User: The target is an ankyrin repeat domain-containing protein from Pedobacter, possibly just one domain of it.

Target sequence: MKTIITFGLLFISSLSFAQQLNDKIKDAFKTDDADALLTEVKAQKANINDCFDNEGVSYNLLSISIKLNRPNIFNALLTAKADLNKICSGKTPLMYSAKYGELNFAKALLKAGADATIKNSEGQTALDYAVKYKKSEIQTLLTAIK

Starting design, a 63-residue minibinder: LLEWAALFGFDEDDVRLLMLIMGTTDPAILRREIRRIRRRRRASEGATEEEIEEEEEEEERAA

Predicted starting complex, target first:
Amino acid sequence: MKTIITFGLLFISSLSFAQQLNDKIKDAFKTDDADALLTEVKAQKANINDCFDNEGVSYNLLSISIKLNRPNIFNALLTAKADLNKICSGKTPLMYSAKYGELNFAKALLKAGADATIKNSEGQTALDYAVKYKKSEIQTLLTAIK
Amino acid sequence: LLEWAALFGFDEDDVRLLMLIMGTTDPAILRREIRRIRRRRRASEGATEEEIEEEEEEEERAA
Repeated sequence: MKTIITFGLLFISSLSFAQQLNDKIKDAFKTDDADALLTEVKAQKANINDCFDNEGVSYNLLSISIKLNRPNIFNALLTAKADLNKICSGKTPLMYSAKYGELNFAKALLKAGADATIKNSEGQTALDYAVKYKKSEIQTLLTAIK
Repeated sequence: LLEWAALFGFDEDDVRLLMLIMGTTDPAILRREIRRIRRRRRASEGATEEEIEEEEEEEERAA
């Protein structure tokens, strides 16, 4: 019986191994402090493109900056050459921009070379999100690049 | 909070992420931040300052 309990504990420990946002990264996002963010990413030896878990949903730093409207962090991540197309949990950064109506972020992503043709696991593109959430200016933007 | 946040375009994952980042579950703090984000997004969608101010006044009455 002890052997079965030990396997259960090992499995739980493996699940808790997912990468988490630490307090310094959270504080940087809270105040939109790009320098603090990049300093702590370097101190943790984290990759700028890593996925971070929050209650079973994963995000990269660029996607968090879009979801919570953190323009200083967003711009700094673009300057640092973050992966513009990375999916952690179902959406590219451009898909998030389209969903939320972040027109300026969408323009910046496209100017930096983001790939608007990428499909999520359900076959949806960023244009599909702009249509679904009725973001007409982003819909116009994404249609024009065809 | 979740029903209110959905009216402003925030799903459950957004609210959970905001709680994590802000380090609080205080609805007053979270609603204030959600209103601030929505105001910025409305401005980027071409809303005039008059339209945003009117929406903010309606939001204050609803809160």

What is the site like?

Advisor: The target offers a hydrophobic patch around F29, I64 and L68, with charged residues nearby, including K26, E55, K67, K99 and E102. The binder meets it mainly through helices 2 and 3. All structures here are computed rather than measured, so every effect on binding is a prediction.

User: The starting design is the first template. Step one is E45V, in binder helix 3, where the glutamate grazes target G101, K135 and E137. What happens?

Advisor: By the model, the variant is more likely to bind, and it becomes the template. Valine rests against target L103 and E137, probably adding hydrophobic contact while removing a negative charge near E137.

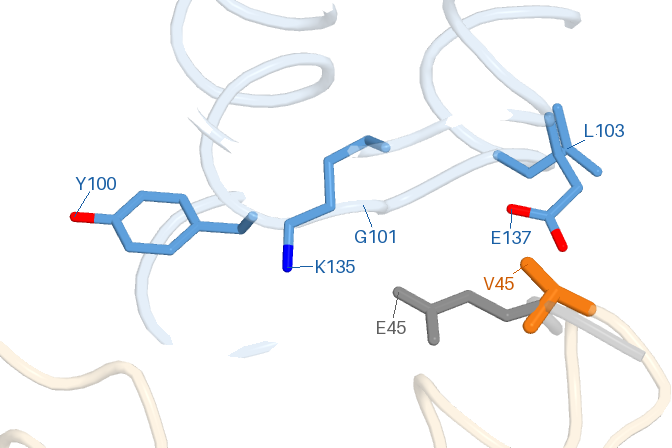
E45V near target L103, K135 and E137, with the old side chain gray, the new one orange and target residues blue. Each close-up shows one of several predicted models, with close polar atoms joined by dashes; the text counts only contacts that most of the models share.

User: What about D11I? This loop aspartate forms a salt bridge with target K99.

Advisor: The model finds it less likely to bind, so D11 stays. Isoleucine only brushes K99, and the lost charge pairing is the likely cost.

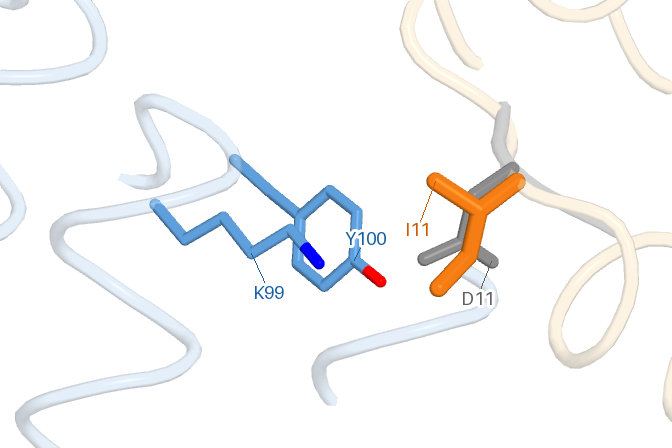
D11I beside target K99 and Y100.

User: Next come L18F, I21F and M22K, in helix 2. L18 touches target L68, I21 lies against target K26, F29, K30 and L68, and M22 meets target K30.

Advisor: Binding becomes far less likely in the model, and the set is dropped. F18 keeps L68, F21 trades K30 for I64, and K22 hardly reaches K30. Binder L17 also loses target I64 and L68, and binder R16 its salt bridge to target E55. The rings may crowd the patch, but no single change can be blamed.

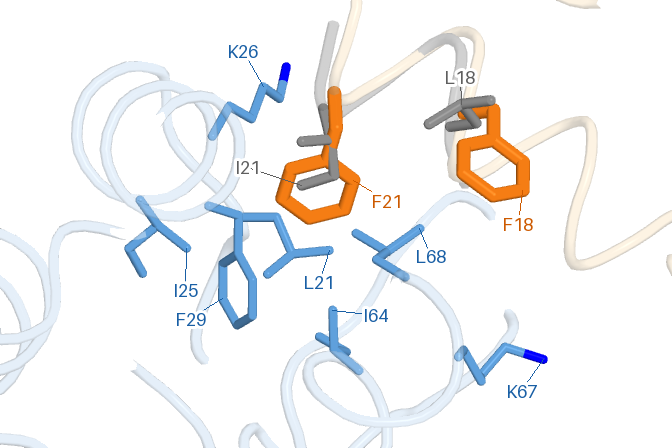
I21F and L18F among target K26, F29, I64 and L68.

User: And E57A, in helix 4, where the glutamate makes no lasting contact with the target?

Advisor: The predicted chance of binding is about the same, and the template stands. Alanine makes no contact either, which probably explains the indifference.

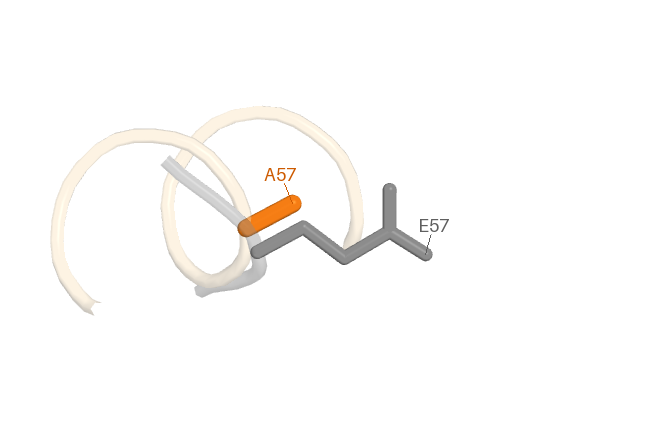
E57A, with no target residue close enough to draw.

User: This step combines E3H, L20N and E54R. Binder E3, in helix 1, and E54, in helix 4, are clear of the target, while L20, in helix 2, leans on target K26 and N54.

Advisor: Together they make binding more likely, by the model, and all three enter the template. N20 hydrogen-bonds to K26 and N54, while binder R16 and L17 gain packing against target E55 and N54, respectively. H3 and R54 stay out of contact. Asparagine plausibly suits its polar neighbors, but this step cannot apportion credit.

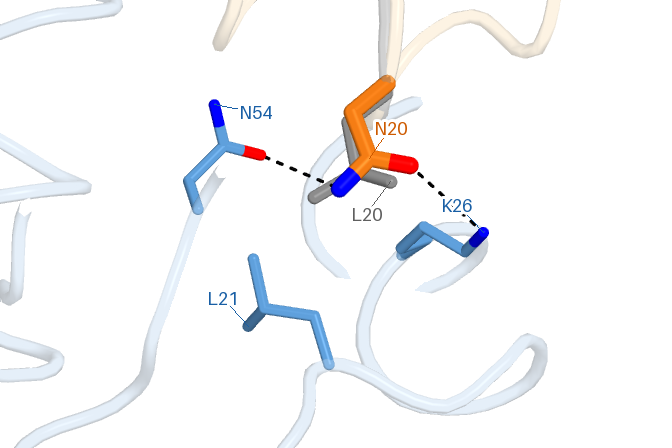
L20N beside target L21, K26 and N54.

User: How does E59N fare? That helix 4 glutamate has no regular partner on the target.

Advisor: The model rates it more likely to bind, so N59 is carried forward. It has no partner either, and the contacts leave the gain unexplained.

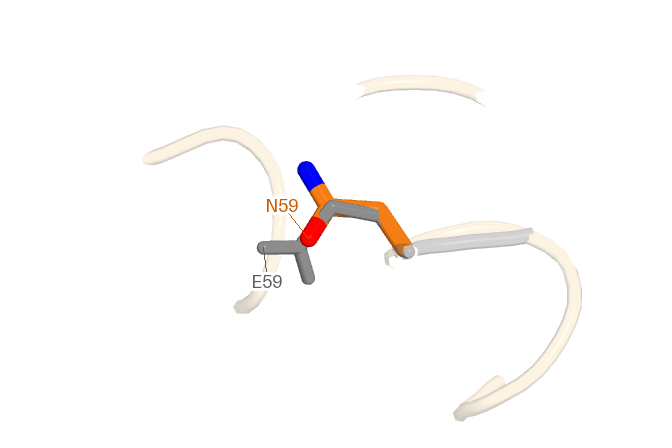
E59N, with no target residue within drawing range.

User: M22A shortens the methionine that lies against target K30. What follows?

Advisor: Binding is about as likely as before, by the model, and M22 stays. Alanine scarcely reaches K30, suggesting that this contact contributes little.

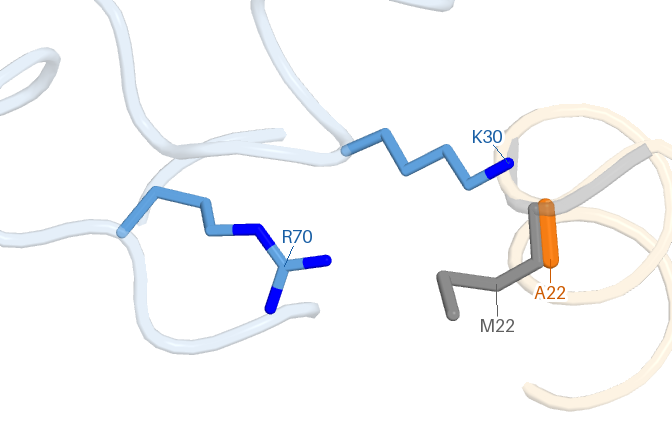
M22A near target K30 and R70.

User: What about D13M, in helix 2? The aspartate skims target V57 and Y59.

Advisor: The model sees no real difference, so D13 remains. Methionine settles against V57, but that added hydrophobic contact apparently counts for little.

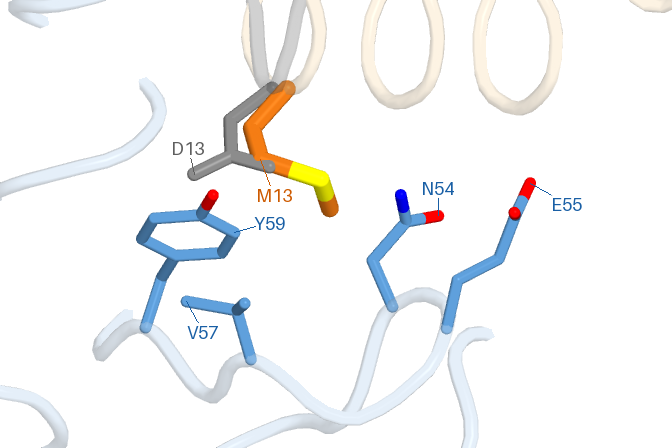
D13M near target E55, V57 and Y59.

User: Now I21A, at the isoleucine touching target K26, F29, K30 and L68.

Advisor: It is about as likely to bind, by the model, and the template keeps I21. Alanine only grazes those residues, and binder M22 loses target K30. Despite its many neighbors, the isoleucine's bulk seems dispensable.

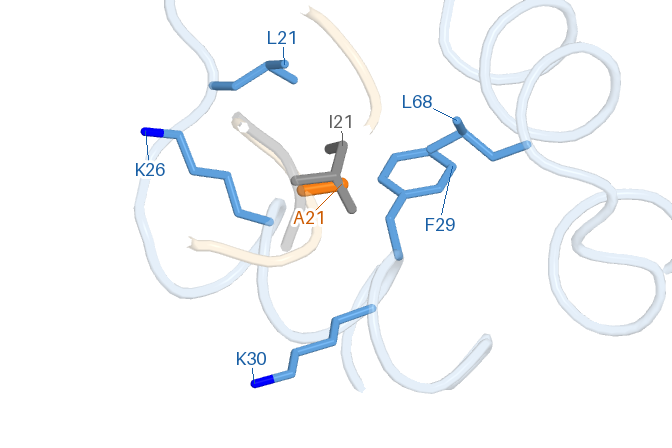
I21A facing target K26, F29, K30 and L68.

User: F10I changes a loop phenylalanine that lightly touches target K67 and L68. How does that go?

Advisor: The variant comes out less likely to bind in the model and is set aside. Isoleucine makes no lasting contact with the target. The ring's light touch may matter, or it may support the binder's own fold; the contacts cannot settle which.

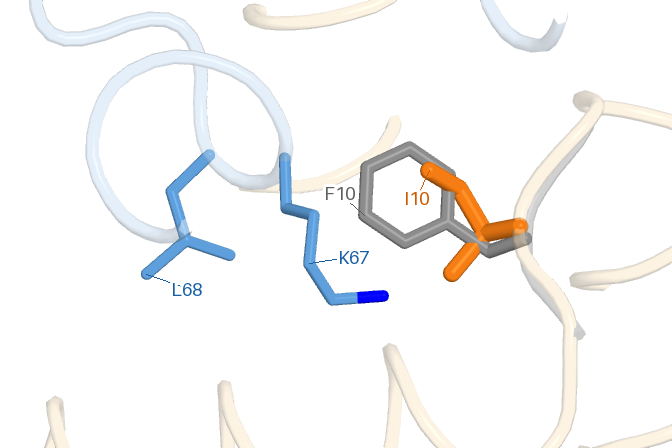
F10I near target K67 and L68.

User: And I21W, again replacing the isoleucine against target K26, F29, K30 and L68?

Advisor: The modelled likelihood of binding falls, so I21 stays. Tryptophan keeps K26 and F29 and reaches target I25 and I64, but gives up K30 and L68. Binder M22 loses K30 too. Since alanine is tolerated, excess bulk is the likelier problem.

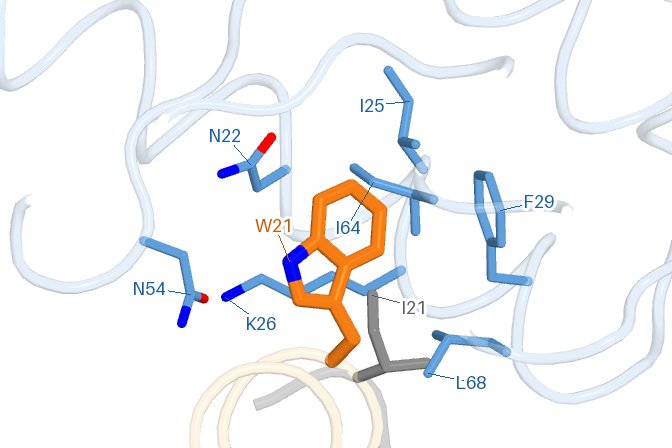
I21W among target I25, K26, F29 and I64.

User: Next is R41L, in helix 3. The arginine hydrogen-bonds to the backbone of target I66 and K67, lies against target Y100 and E102, and forms a salt bridge with E102.

Advisor: By the model, this is far less likely to bind, and R41 is kept. Leucine touches target Y100, G101 and E102 but makes neither the hydrogen bonds nor the salt bridge. Binder L17 and I37 also lose target L68 and N69, respectively. Arginine's long reach and charged, hydrogen-donating tip probably anchor the helix.

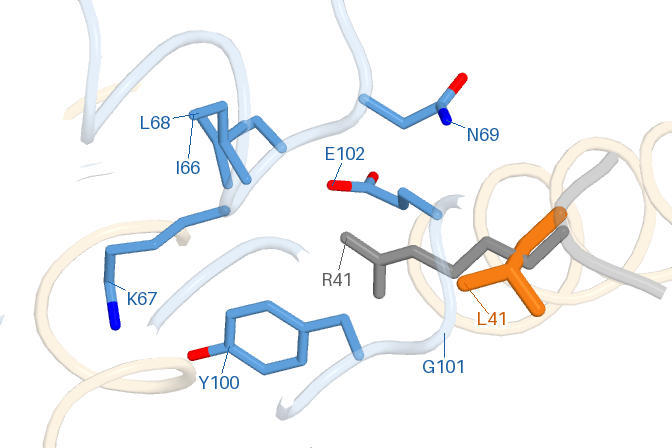
R41L beside target I66, K67, Y100 and E102.

User: What of R16H? This helix 2 arginine rests against target E55 and forms a salt bridge with it.

Advisor: The predicted odds of binding hardly move, leaving the template as it is. Histidine stays against E55 and hydrogen-bonds to it, so the salt bridge appears replaceable.

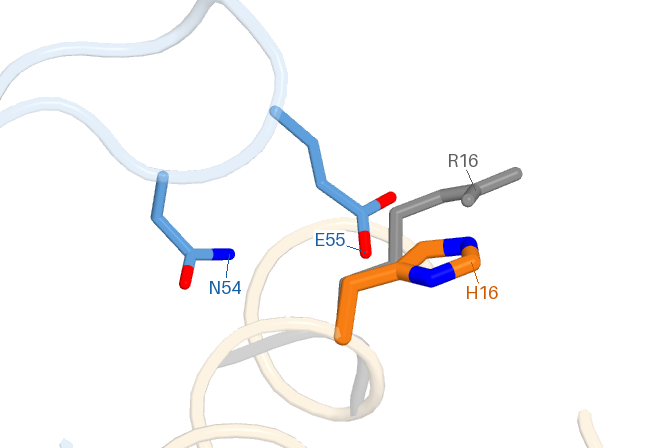
R16H beside target N54 and E55.

User: R38H alters a helix 3 arginine that does not engage the target. What is the result?

Advisor: Binding is neither more nor less likely, by the model, so R38 remains. Histidine is also out of contact, which fits a position with little role at the interface.

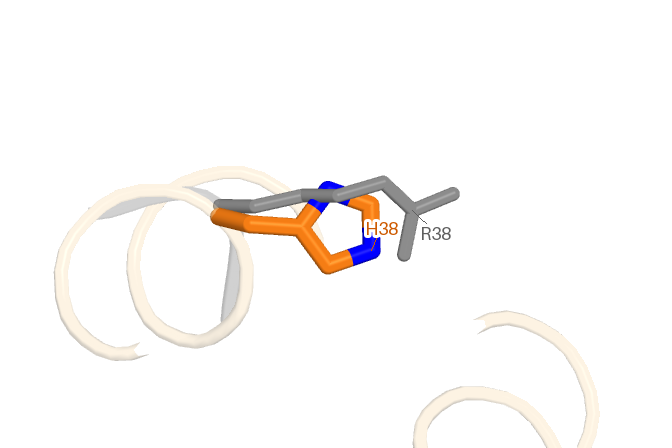
R38H, with no target residue near enough to show.

User: Then R16A, at the arginine paired with target E55?

Advisor: The model finds it about as likely to bind, and it is not adopted. Alanine just brushes target N54 and E55, suggesting that even a hydrogen bond is unnecessary here.

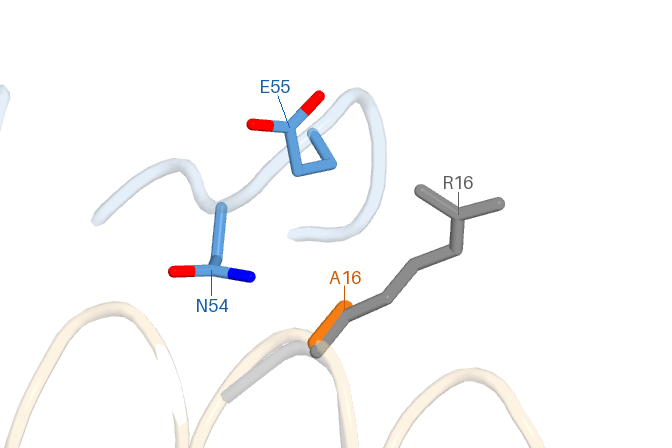
R16A near target N54 and E55.

User: And R16K, swapping that same partner of target E55 for lysine?

Advisor: The predicted chance of binding holds level, and R16 stays. Lysine lies against E55 without a salt bridge. Like histidine and alanine, it suggests that this pairing adds little.

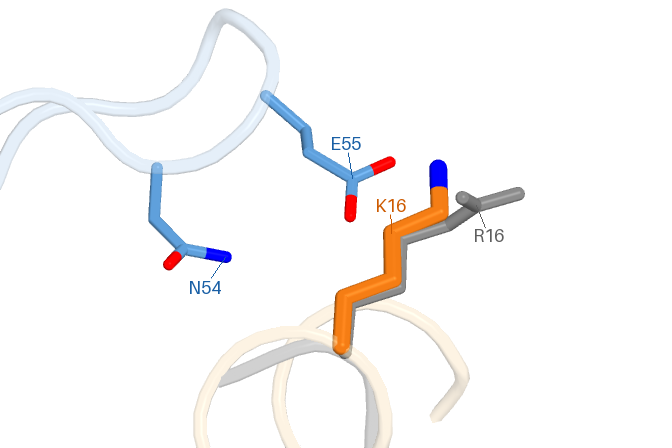
R16K next to target N54 and E55.

User: Now D13W, L17Q and R41D together. D13 skims target V57 and Y59, and L17, in helix 2, nestles among target N54, Y59, I64, K67 and L68. R41 holds the target's I66 and K67 backbone, Y100 and E102.

Advisor: The model makes binding far less likely, and none of these is kept. The binder shifts position. W13 meets V57, while Q17 hydrogen-bonds to N54 and keeps Y59 but loses I64, K67 and L68. D41 puts a negative charge beside E102. Losing R41 is costly on its own, and repulsion and lost hydrophobic contact may add to that, though their shares are unknown.

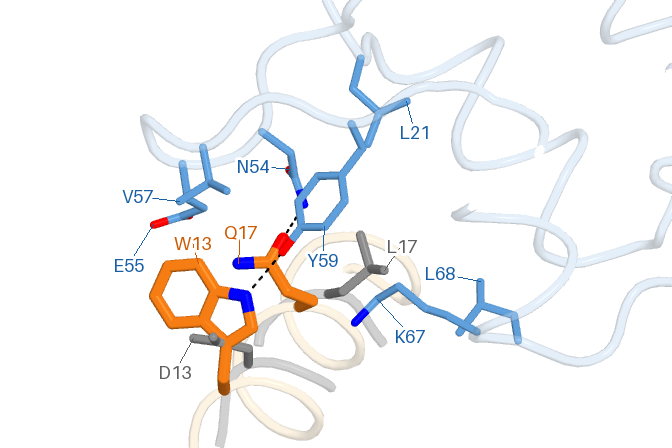
L17Q and D13W near target N54, V57, Y59 and L68.

User: N20L restores leucine where asparagine hydrogen-bonds to target K26 and N54. What does that do?

Advisor: It leaves binding about as likely, by the model, and the template retains N20. Leucine rests against both residues, while binder R16 and L17 lose their packing against target E55 and N54. The hydrogen bonds thus seem optional, and the earlier combined gain may owe more to E3H or E54R, though neither is tested alone.

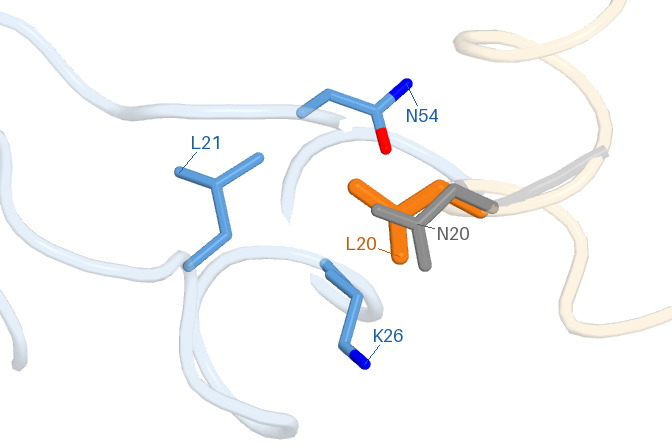
N20L beside target L21, K26 and N54.

User: What about D11Y, L17Y and I21D? D11 pairs with target K99, L17 sits among target N54, Y59, I64, K67 and L68, and I21 meets target K26, F29, K30 and L68.

Advisor: This variant is far less likely to bind, by the model, and is discarded. It cannot be placed reliably on the target, so its contacts are unknown. Removing a salt bridge while bringing bulk and charge to the hydrophobic patch could explain the result, but the effects cannot be separated.

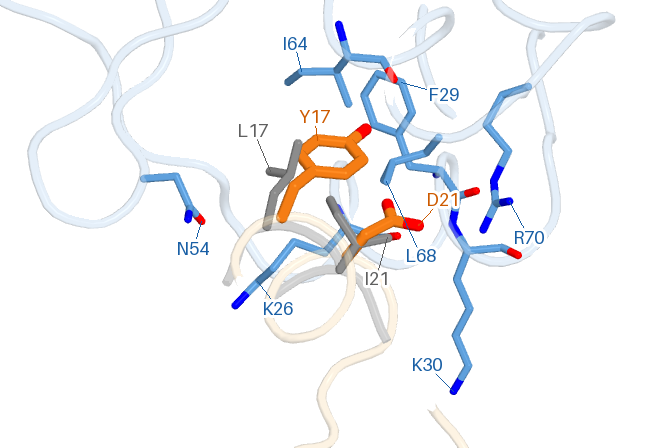
L17Y and I21D, with the variant laid onto the earlier design's pose, near target K26, F29, I64 and L68.

User: Which design comes out best overall?

Advisor: The template carrying E3H, L20N, E45V, E54R and E59N. By the model, it is far more likely to bind than the start, and its interface is predicted with confidence.

Final design: LLHWAALFGFDEDDVRLLMNIMGTTDPAILRREIRRIRRRRRASVGATEEEIEREEEENERAA

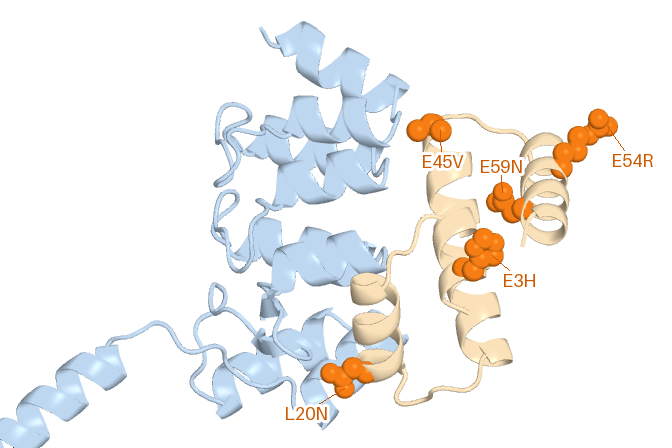
The whole final complex, with the target pale blue, the binder pale orange and side chains that differ from the start as orange spheres.

User: So what does this target want from a binder?

Advisor: The predictions favor arginine at binder position 41, reaching the target's I66 and K67 backbone and E102, and aspartate at 11, paired with target K99. They also favor phenylalanine at 10 and a small hydrophobic valine at 45, against target L103. Binder L17 sits centrally against target I64 and L68 and looks worth keeping, although it is only changed in combinations. Binder D14, paired with target K67 and Y100, is untested.

Binder position 21 accepts isoleucine or alanine, and positions 13, 16, 20 and 22 tolerate the single changes tried. Away from the interface, the model prefers N59, and H3 and R54 arrive in a favorable set, for reasons the contacts do not reveal. The predictions argue against losing R41 or D11, placing tryptophan at 21 and, more tentatively, putting large rings or charged and polar groups into the hydrophobic patch.